# Side-chain swaps in a minibinder for a SlyX homolog

Our target is the protein SlyX homolog from Oceanisphaera.

Target sequence: MNEDIIHRLEQLETRLSFQDDTIEQLNQEMTALGAETTRLKAQLSLMVKKLKELQPGEVANQTEETPPPHY

Starting binder sequence: NPLLDAVRAVAESAGGVVILGAIMRQIRRIARERRRTMRALRRIVAAGGDEREARRLKRRIQRLFDQLIALKALAQMTMRYKRAHGLPPNNNQ

The predicted pose of the binder on its target:
């Protein structure tokens, strides 16, 4: 195999290493965004739950706490 | 309204994750093809094989590199847009 093809192979190996590093960085950034989205979803769920407990329209539902018959 | 702000932040973050997920799936598929093609080229060079086939594989690998460069740029632009218009991970730089 002539020297020209061997040199080109070495250049491709170097490009491959740099590109793989960049792809890994992108993968890590995507993972971090996913984790942040999960955290925000949890916070939203808590806020919705708190609003349902404090809404004035829930006063009628609080009468649902009337004691059930004891058995 | 804190509830509306939270809903907006979740929607914007989720949209970015979906788009990046699609881009990353394509990147992984093309990177896998690039690795396969690189292995084939290494075998031909090691065996002292057909130089015409080696040049064909080299051109294919270069096309796959170019495709990955374009997809990387798209992913990076998507991340920059979401950070500018959504909740950043840590600060407002």

Every structure and outcome you meet here is predicted by a model, and none is measured in an experiment.

## Trial 1: V17I

We begin on the binder's first helix, where Val17 rests against the target's Leu33. Swapping it for isoleucine is predicted to be harmless, but brings no gain. The longer side chain also reaches the target's Thr37, apparently to little effect, so the starting binder remains our working design.

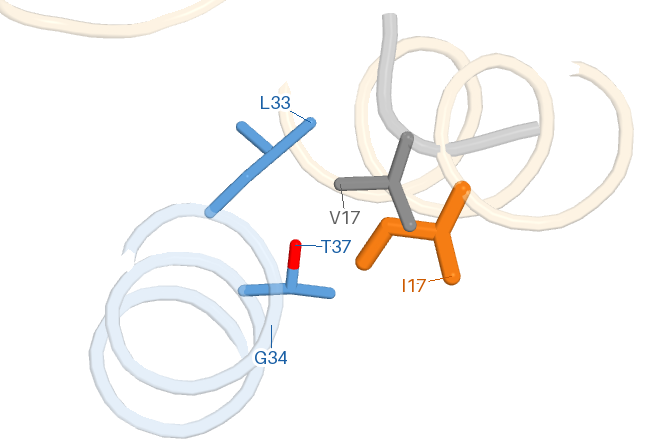
V17I, with the old side chain in gray, the new one in orange, and target residues Leu33, Gly34 and Thr37 in blue. These views use one predicted model apiece and draw its polar contacts as dashes; the text counts only contacts that most of the models share.

## Trial 2: K58I

On the second helix, the binder's Lys58 lies against the target's Arg8, one positive charge beside another. We put isoleucine there.

Predicted binding is far stronger, and this becomes the working design. Ile58 nestles against the target's Ile5, Arg8 and Leu12, while the binder's Arg55 gains a salt bridge to Asp4 and contact with Ile5. The swap probably does two jobs, removing a repulsion and giving a nonpolar patch a nonpolar partner.

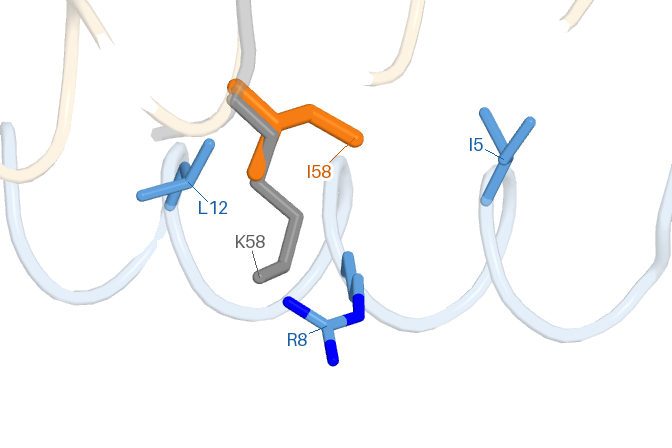
K58I beside target residues Ile5, Arg8 and Leu12.

## Trial 3: I44F/K72Y

Now we bring in two aromatic rings. The binder's Ile44 only grazes the target's Met1, and Lys72 lies along the target's Thr22 and Leu26.

The pair scores below the working design and is dropped. Phe44 still hardly reaches Met1. Tyr72 keeps the lysine's partners, adds the target's Gln19 and Ile23, and hydrogen-bonds to the Gln19 backbone, while the binder's Met24 loses the target's Asn27. These contacts don't readily explain the decline, and we can't assign it to either swap.

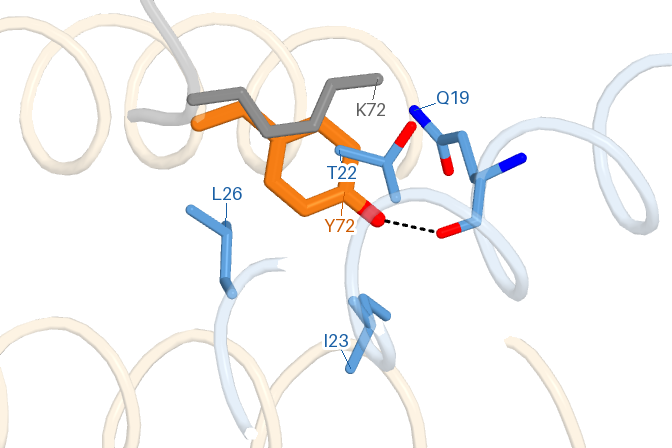
K72Y with target residues Gln19, Thr22, Ile23 and Leu26.

## Trial 4: R34Y

Arg34, on the binder's first helix, touches the target's Leu16, hydrogen-bonds to Gln19 and forms a salt bridge with Asp20. What happens with tyrosine?

Predicted binding is about the same, so arginine stays. Tyr34 keeps Leu16 and hydrogen-bonds to Asp20. The binder's neighboring Arg35 picks up the salt bridge, which may compensate for the missing charge.

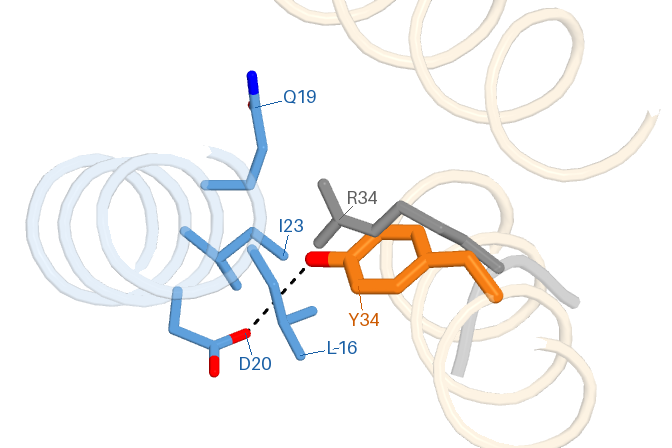
R34Y among target residues Leu16, Gln19, Asp20 and Ile23.

## Trial 5: L3F/L68M

Two binder leucines change here. Leu3, early in the first helix, meets the target's Leu51, and Leu68, on the second, sits against Gln19 and Ile23.

The combination is predicted to be harmful, and we leave it behind. Phe3 merely brushes Leu51, Met68 finds no lasting partner, and the binder's Val10, Ser13 and Phe65 lose interactions too. The replacements may disturb how the helices sit, though we can't separate their effects.

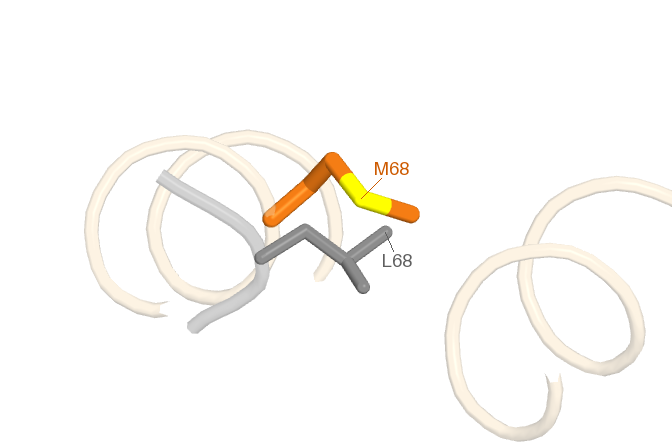
L68M, with the old binder laid onto the new pose and no target residue near enough to draw.

## Trial 6: V10Q/M38K

Next, two nonpolar residues on the first helix turn polar. Val10 contacts the target's Leu40, Lys41 and Leu44, and Met38 contacts its Leu12 and Glu13.

This variant scores level with the working design, which we keep. Gln10 retains only Leu44, and Lys38 shifts to the target's Leu16. Gains elsewhere, including a salt bridge from the binder's Arg35 to the target's Asp20, may offset the lost packing.

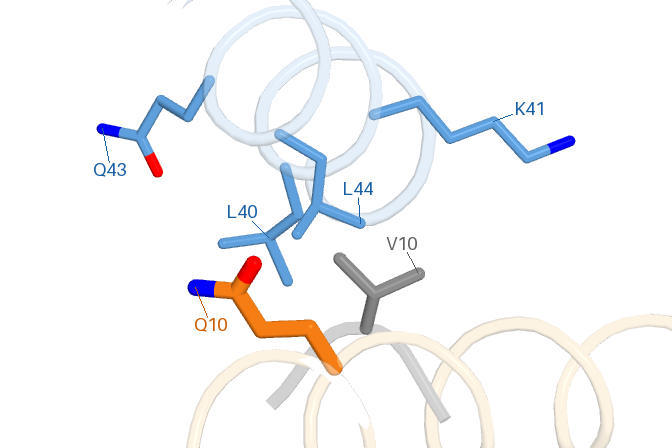
V10Q with target residues Leu40, Lys41, Gln43 and Leu44.

## Trial 7: V7Y

The binder's Val7, also on the first helix, leans on the target's Leu44. Tyrosine in its place leaves predicted binding essentially unchanged, and isn't carried forward. The ring only skims Leu44, which suggests that close packing here contributes little.

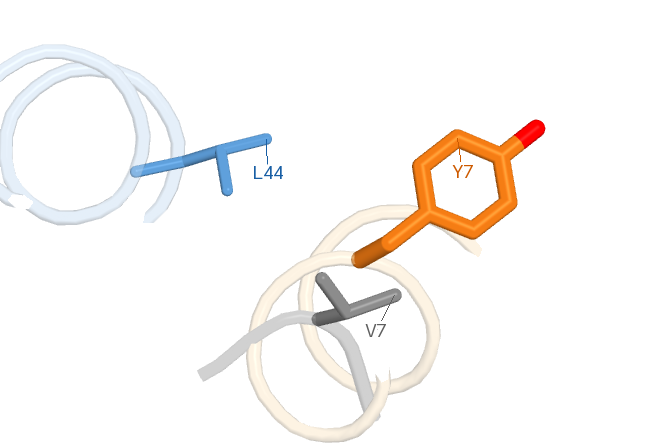
V7Y next to the target's Leu44.

## Trial 8: L41S

Farther along that helix, Leu41 meets the target's Leu9. We swap it for small, polar serine.

Predicted binding is weaker, so leucine stays. Ser41 still touches Leu9, and the binder's Val45 and Gln62 gain contacts, but its Ile58 loses the target's Leu12. Serine probably buries too little of this leucine-rich surface. Notice that a contact can survive a swap without being worth as much.

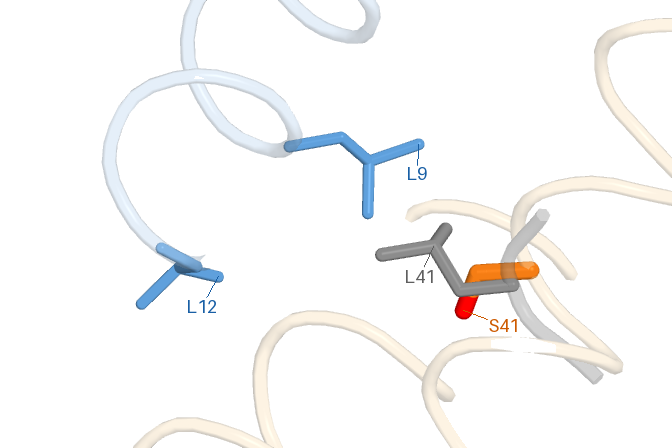
L41S with target residues Leu9 and Leu12.

## Trial 9: A9V/M38W

Both of these swaps add bulk to the first helix. Ala9 has no consistent target partner, while Met38 lies against the target's Leu12 and Glu13.

Together they are predicted to be harmless, with no advantage, and the working design stands. Val9 remains unengaged. Trp38 spreads across the target's Leu9, Leu12, Glu13 and Leu16, but the binder's Arg42 loses its salt bridge to Glu13. Perhaps the gain and the loss cancel.

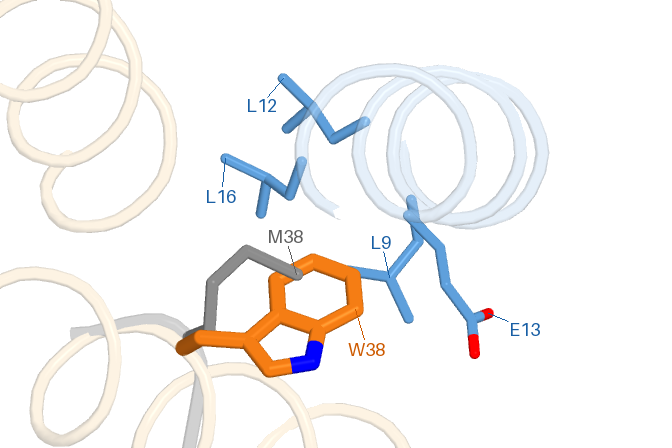
M38W among target residues Leu9, Leu12, Glu13 and Leu16.

## Trial 10: L68N

We return to the binder's Leu68, against the target's Gln19 and Ile23, and this time change it alone, to asparagine.

The result scores below the working design and is set aside. Asn68 makes only glancing contact with Ile23. Distant contacts rearrange as well, with the binder's Val10 and Ser13 losing the target's Leu40 and Thr37, respectively. In this design, leucine's nonpolar shape seems to help seat the binder.

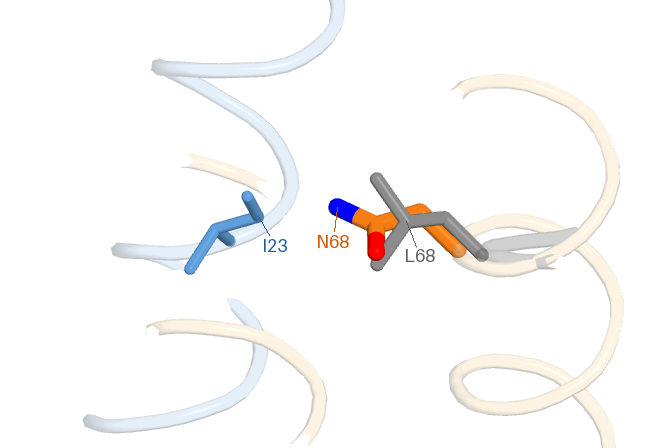
L68N near the target's Ile23, with the old binder laid onto the new pose.

## Trial 11: I69D

One position along, the binder's Ile69 scarcely reaches the target's Arg15 and Gln19. What does aspartate do here?

The swap is predicted to be helpful, and it joins the working design. Asp69 forms a salt bridge with Arg15 and a hydrogen bond with Gln19, and the binder's Arg83 gains a salt bridge to the target's Glu29. The likely reason is that a carboxylate can pair with charged and polar groups to which isoleucine offers little.

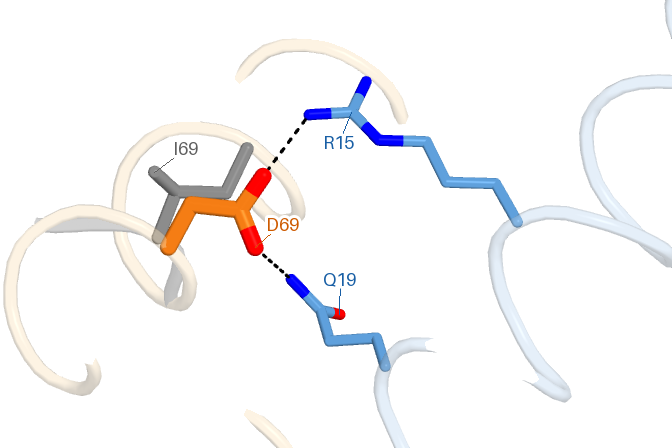
I69D with target residues Arg15 and Gln19.

## Trial 12: L41M/F65E

The binder's Leu41, against the target's Leu9, becomes methionine, and its Phe65 becomes glutamate. That second-helix phenylalanine covers the target's Leu12, Arg15, Leu16 and Gln19, and its backbone hydrogen-bonds to Gln19.

Predicted binding comes out weaker, and we keep neither swap. Met41 still meets Leu9. Glu65 forms a salt bridge with Arg15 but gives up the ring's other partners, and the binder's Asp66 loses its own bridge to Arg15. Lost nonpolar coverage is a plausible cause, although Met41 may share the blame.

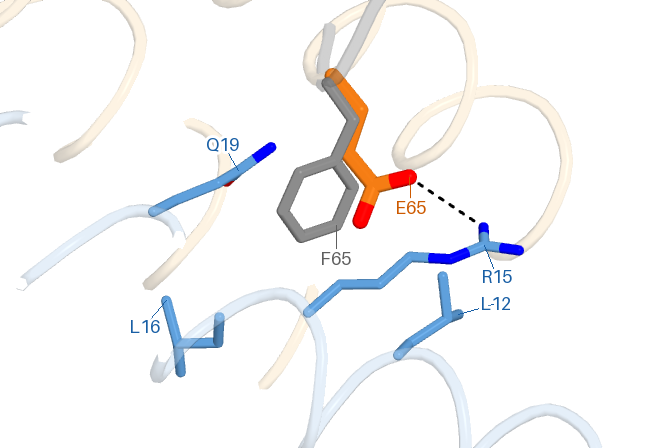
F65E among target residues Leu12, Arg15, Leu16 and Gln19.

## Trial 13: F65M/L68Q

Now the binder's Phe65, on that same patch, becomes methionine, while Leu68, currently resting on the target's Gln19, becomes glutamine.

The pair scores about even with the working design, which is unchanged. Met65 preserves the ring's contacts, so a flexible nonpolar chain can apparently stand in. Gln68 only brushes the target's Gln19 and Ile23. Losing Leu68 may matter less now that Asp69 holds Gln19, but this trial doesn't isolate that.

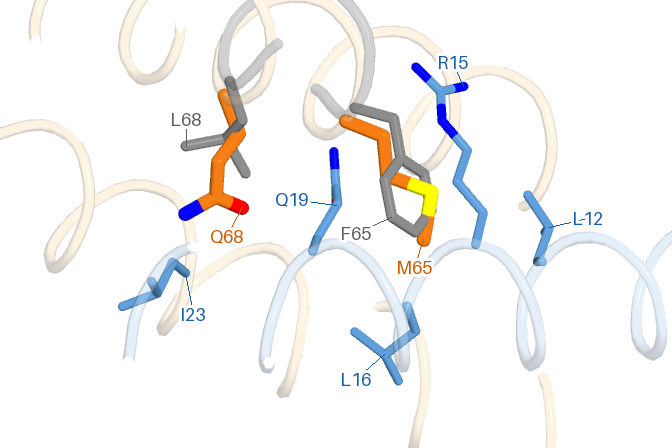
F65M/L68Q with target residues Leu12, Arg15, Leu16, Gln19 and Ile23.

## Trial 14: E51T/K72Y

On the second helix, Glu51 touches the target's Asn2 and Ile5, and Lys72 touches its Thr22 and Leu26. They become threonine and tyrosine.

Predicted binding hardly moves, so neither is adopted. Thr51 has only faint contact with the target's N-terminus, while Tyr72 keeps the lysine's partners. The target's Glu29 trades a salt bridge with the binder's Arg83 for a hydrogen bond with Gln76. Tyrosine at 72 thus seems tolerable, at least in this company.

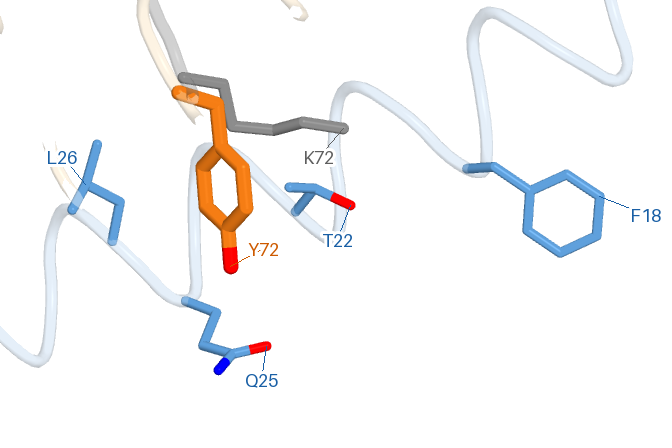
K72Y beside target residues Phe18, Thr22, Gln25 and Leu26.

## Trial 15: G16R/I61A

Here we change one residue on each binder helix. Gly16 grazes the target's Leu33, and Ile61 sits against its Leu12.

This variant scores above the working design and replaces it. Yet Arg16 still only grazes Leu33, Ala61 hardly reaches Leu12, and the binder's Arg83 loses its bridge to the target's Glu29. The contacts don't explain the gain. Arginine and alanine generally favor helices more than glycine and isoleucine do, which might contribute, but neither swap can take the credit alone.

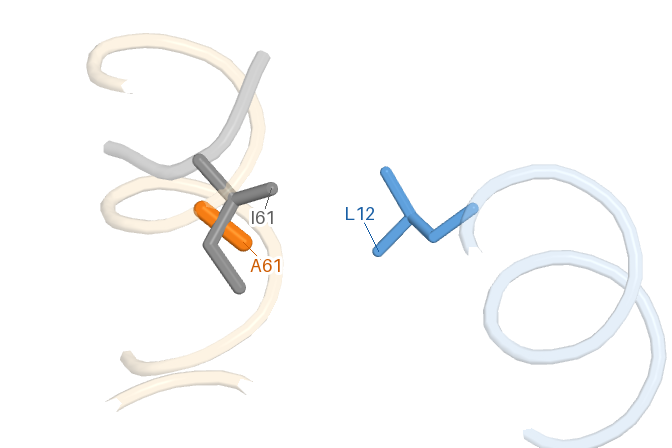
I61A next to the target's Leu12.

## Trial 16: Q62M

The binder's Gln62, on the second helix, lies just within reach of the target's Arg8, Leu12 and Arg15. Methionine there is predicted to be neutral, and we retain glutamine. Met62 only skims Leu12 and Arg15, probably burying too little surface to matter.

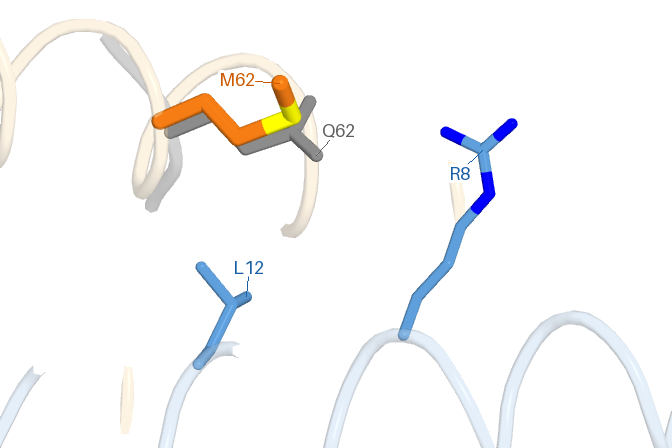
Q62M with target residues Arg8 and Leu12.

## Trial 17: L3E/R55K

The binder's Leu3, now against the target's Met47, becomes glutamate, and Arg55 becomes lysine. That arginine forms a salt bridge with the target's Asp4 and touches Ile5, but also sits near the positive Arg8.

Predicted binding is much the same, and the working design holds. Glu3 contacts the target's Met47 and Leu51, while Lys55 keeps only Ile5. Shedding an attraction and a repulsion together may leave the balance even.

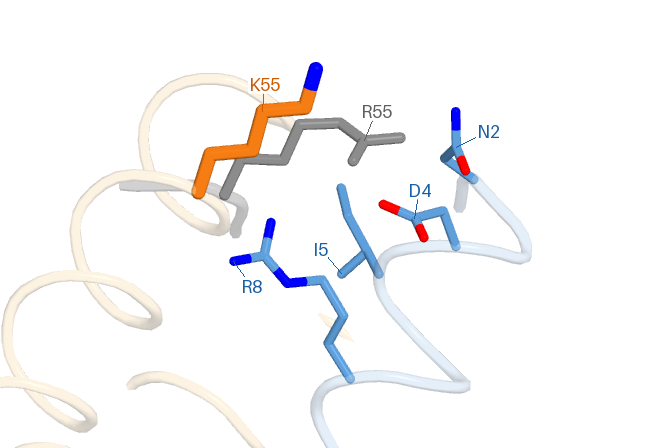
R55K among target residues Asn2, Asp4, Ile5 and Arg8.

## What this target wants from a binder

The best design overall carries G16R/K58I/I61A/I69D, and its predicted binding is far stronger than the starting binder's.

Final binder sequence: NPLLDAVRAVAESAGRVVILGAIMRQIRRIARERRRTMRALRRIVAAGGDEREARRLIRRAQRLFDQLDALKALAQMTMRYKRAHGLPPNNNQ

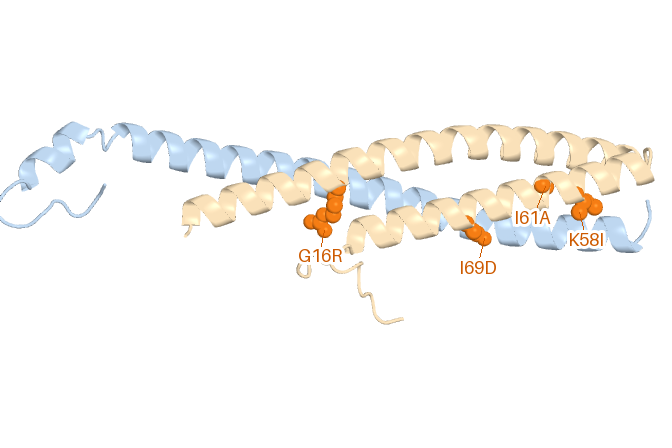
The whole final complex, with the target in pale blue, the binder in pale orange, and side chains that differ from the start as orange spheres.

So what do the predictions favor? They favor two helices covering the target's long nonpolar stripe. At binder position 58, that means a nonpolar residue such as isoleucine against the target's Ile5 and Leu12. At 41, leucine suits the target's Leu9. At 65, phenylalanine, or apparently methionine, covers its Leu12 and Leu16. Leucine is the safest choice at 68, although glutamine is tolerated alongside Met65 and Asp69.

They also favor matched charges beside that stripe, most clearly aspartate at binder position 69, facing the target's Arg15 and Gln19. The binder's Arg16 and Ala61 are favored as a pair, for uncertain reasons, while positions 7, 10, 17, 34, 38 and 62 accept the swaps tried with little predicted change.

Finally, the predictions argue against lysine at binder position 58 beside the target's Arg8, serine at 41, asparagine at 68, and probably trading the broad coverage at 65 for a salt bridge. Extra contacts alone don't reliably strengthen predicted binding, so ask whether each side chain suits the surface it faces.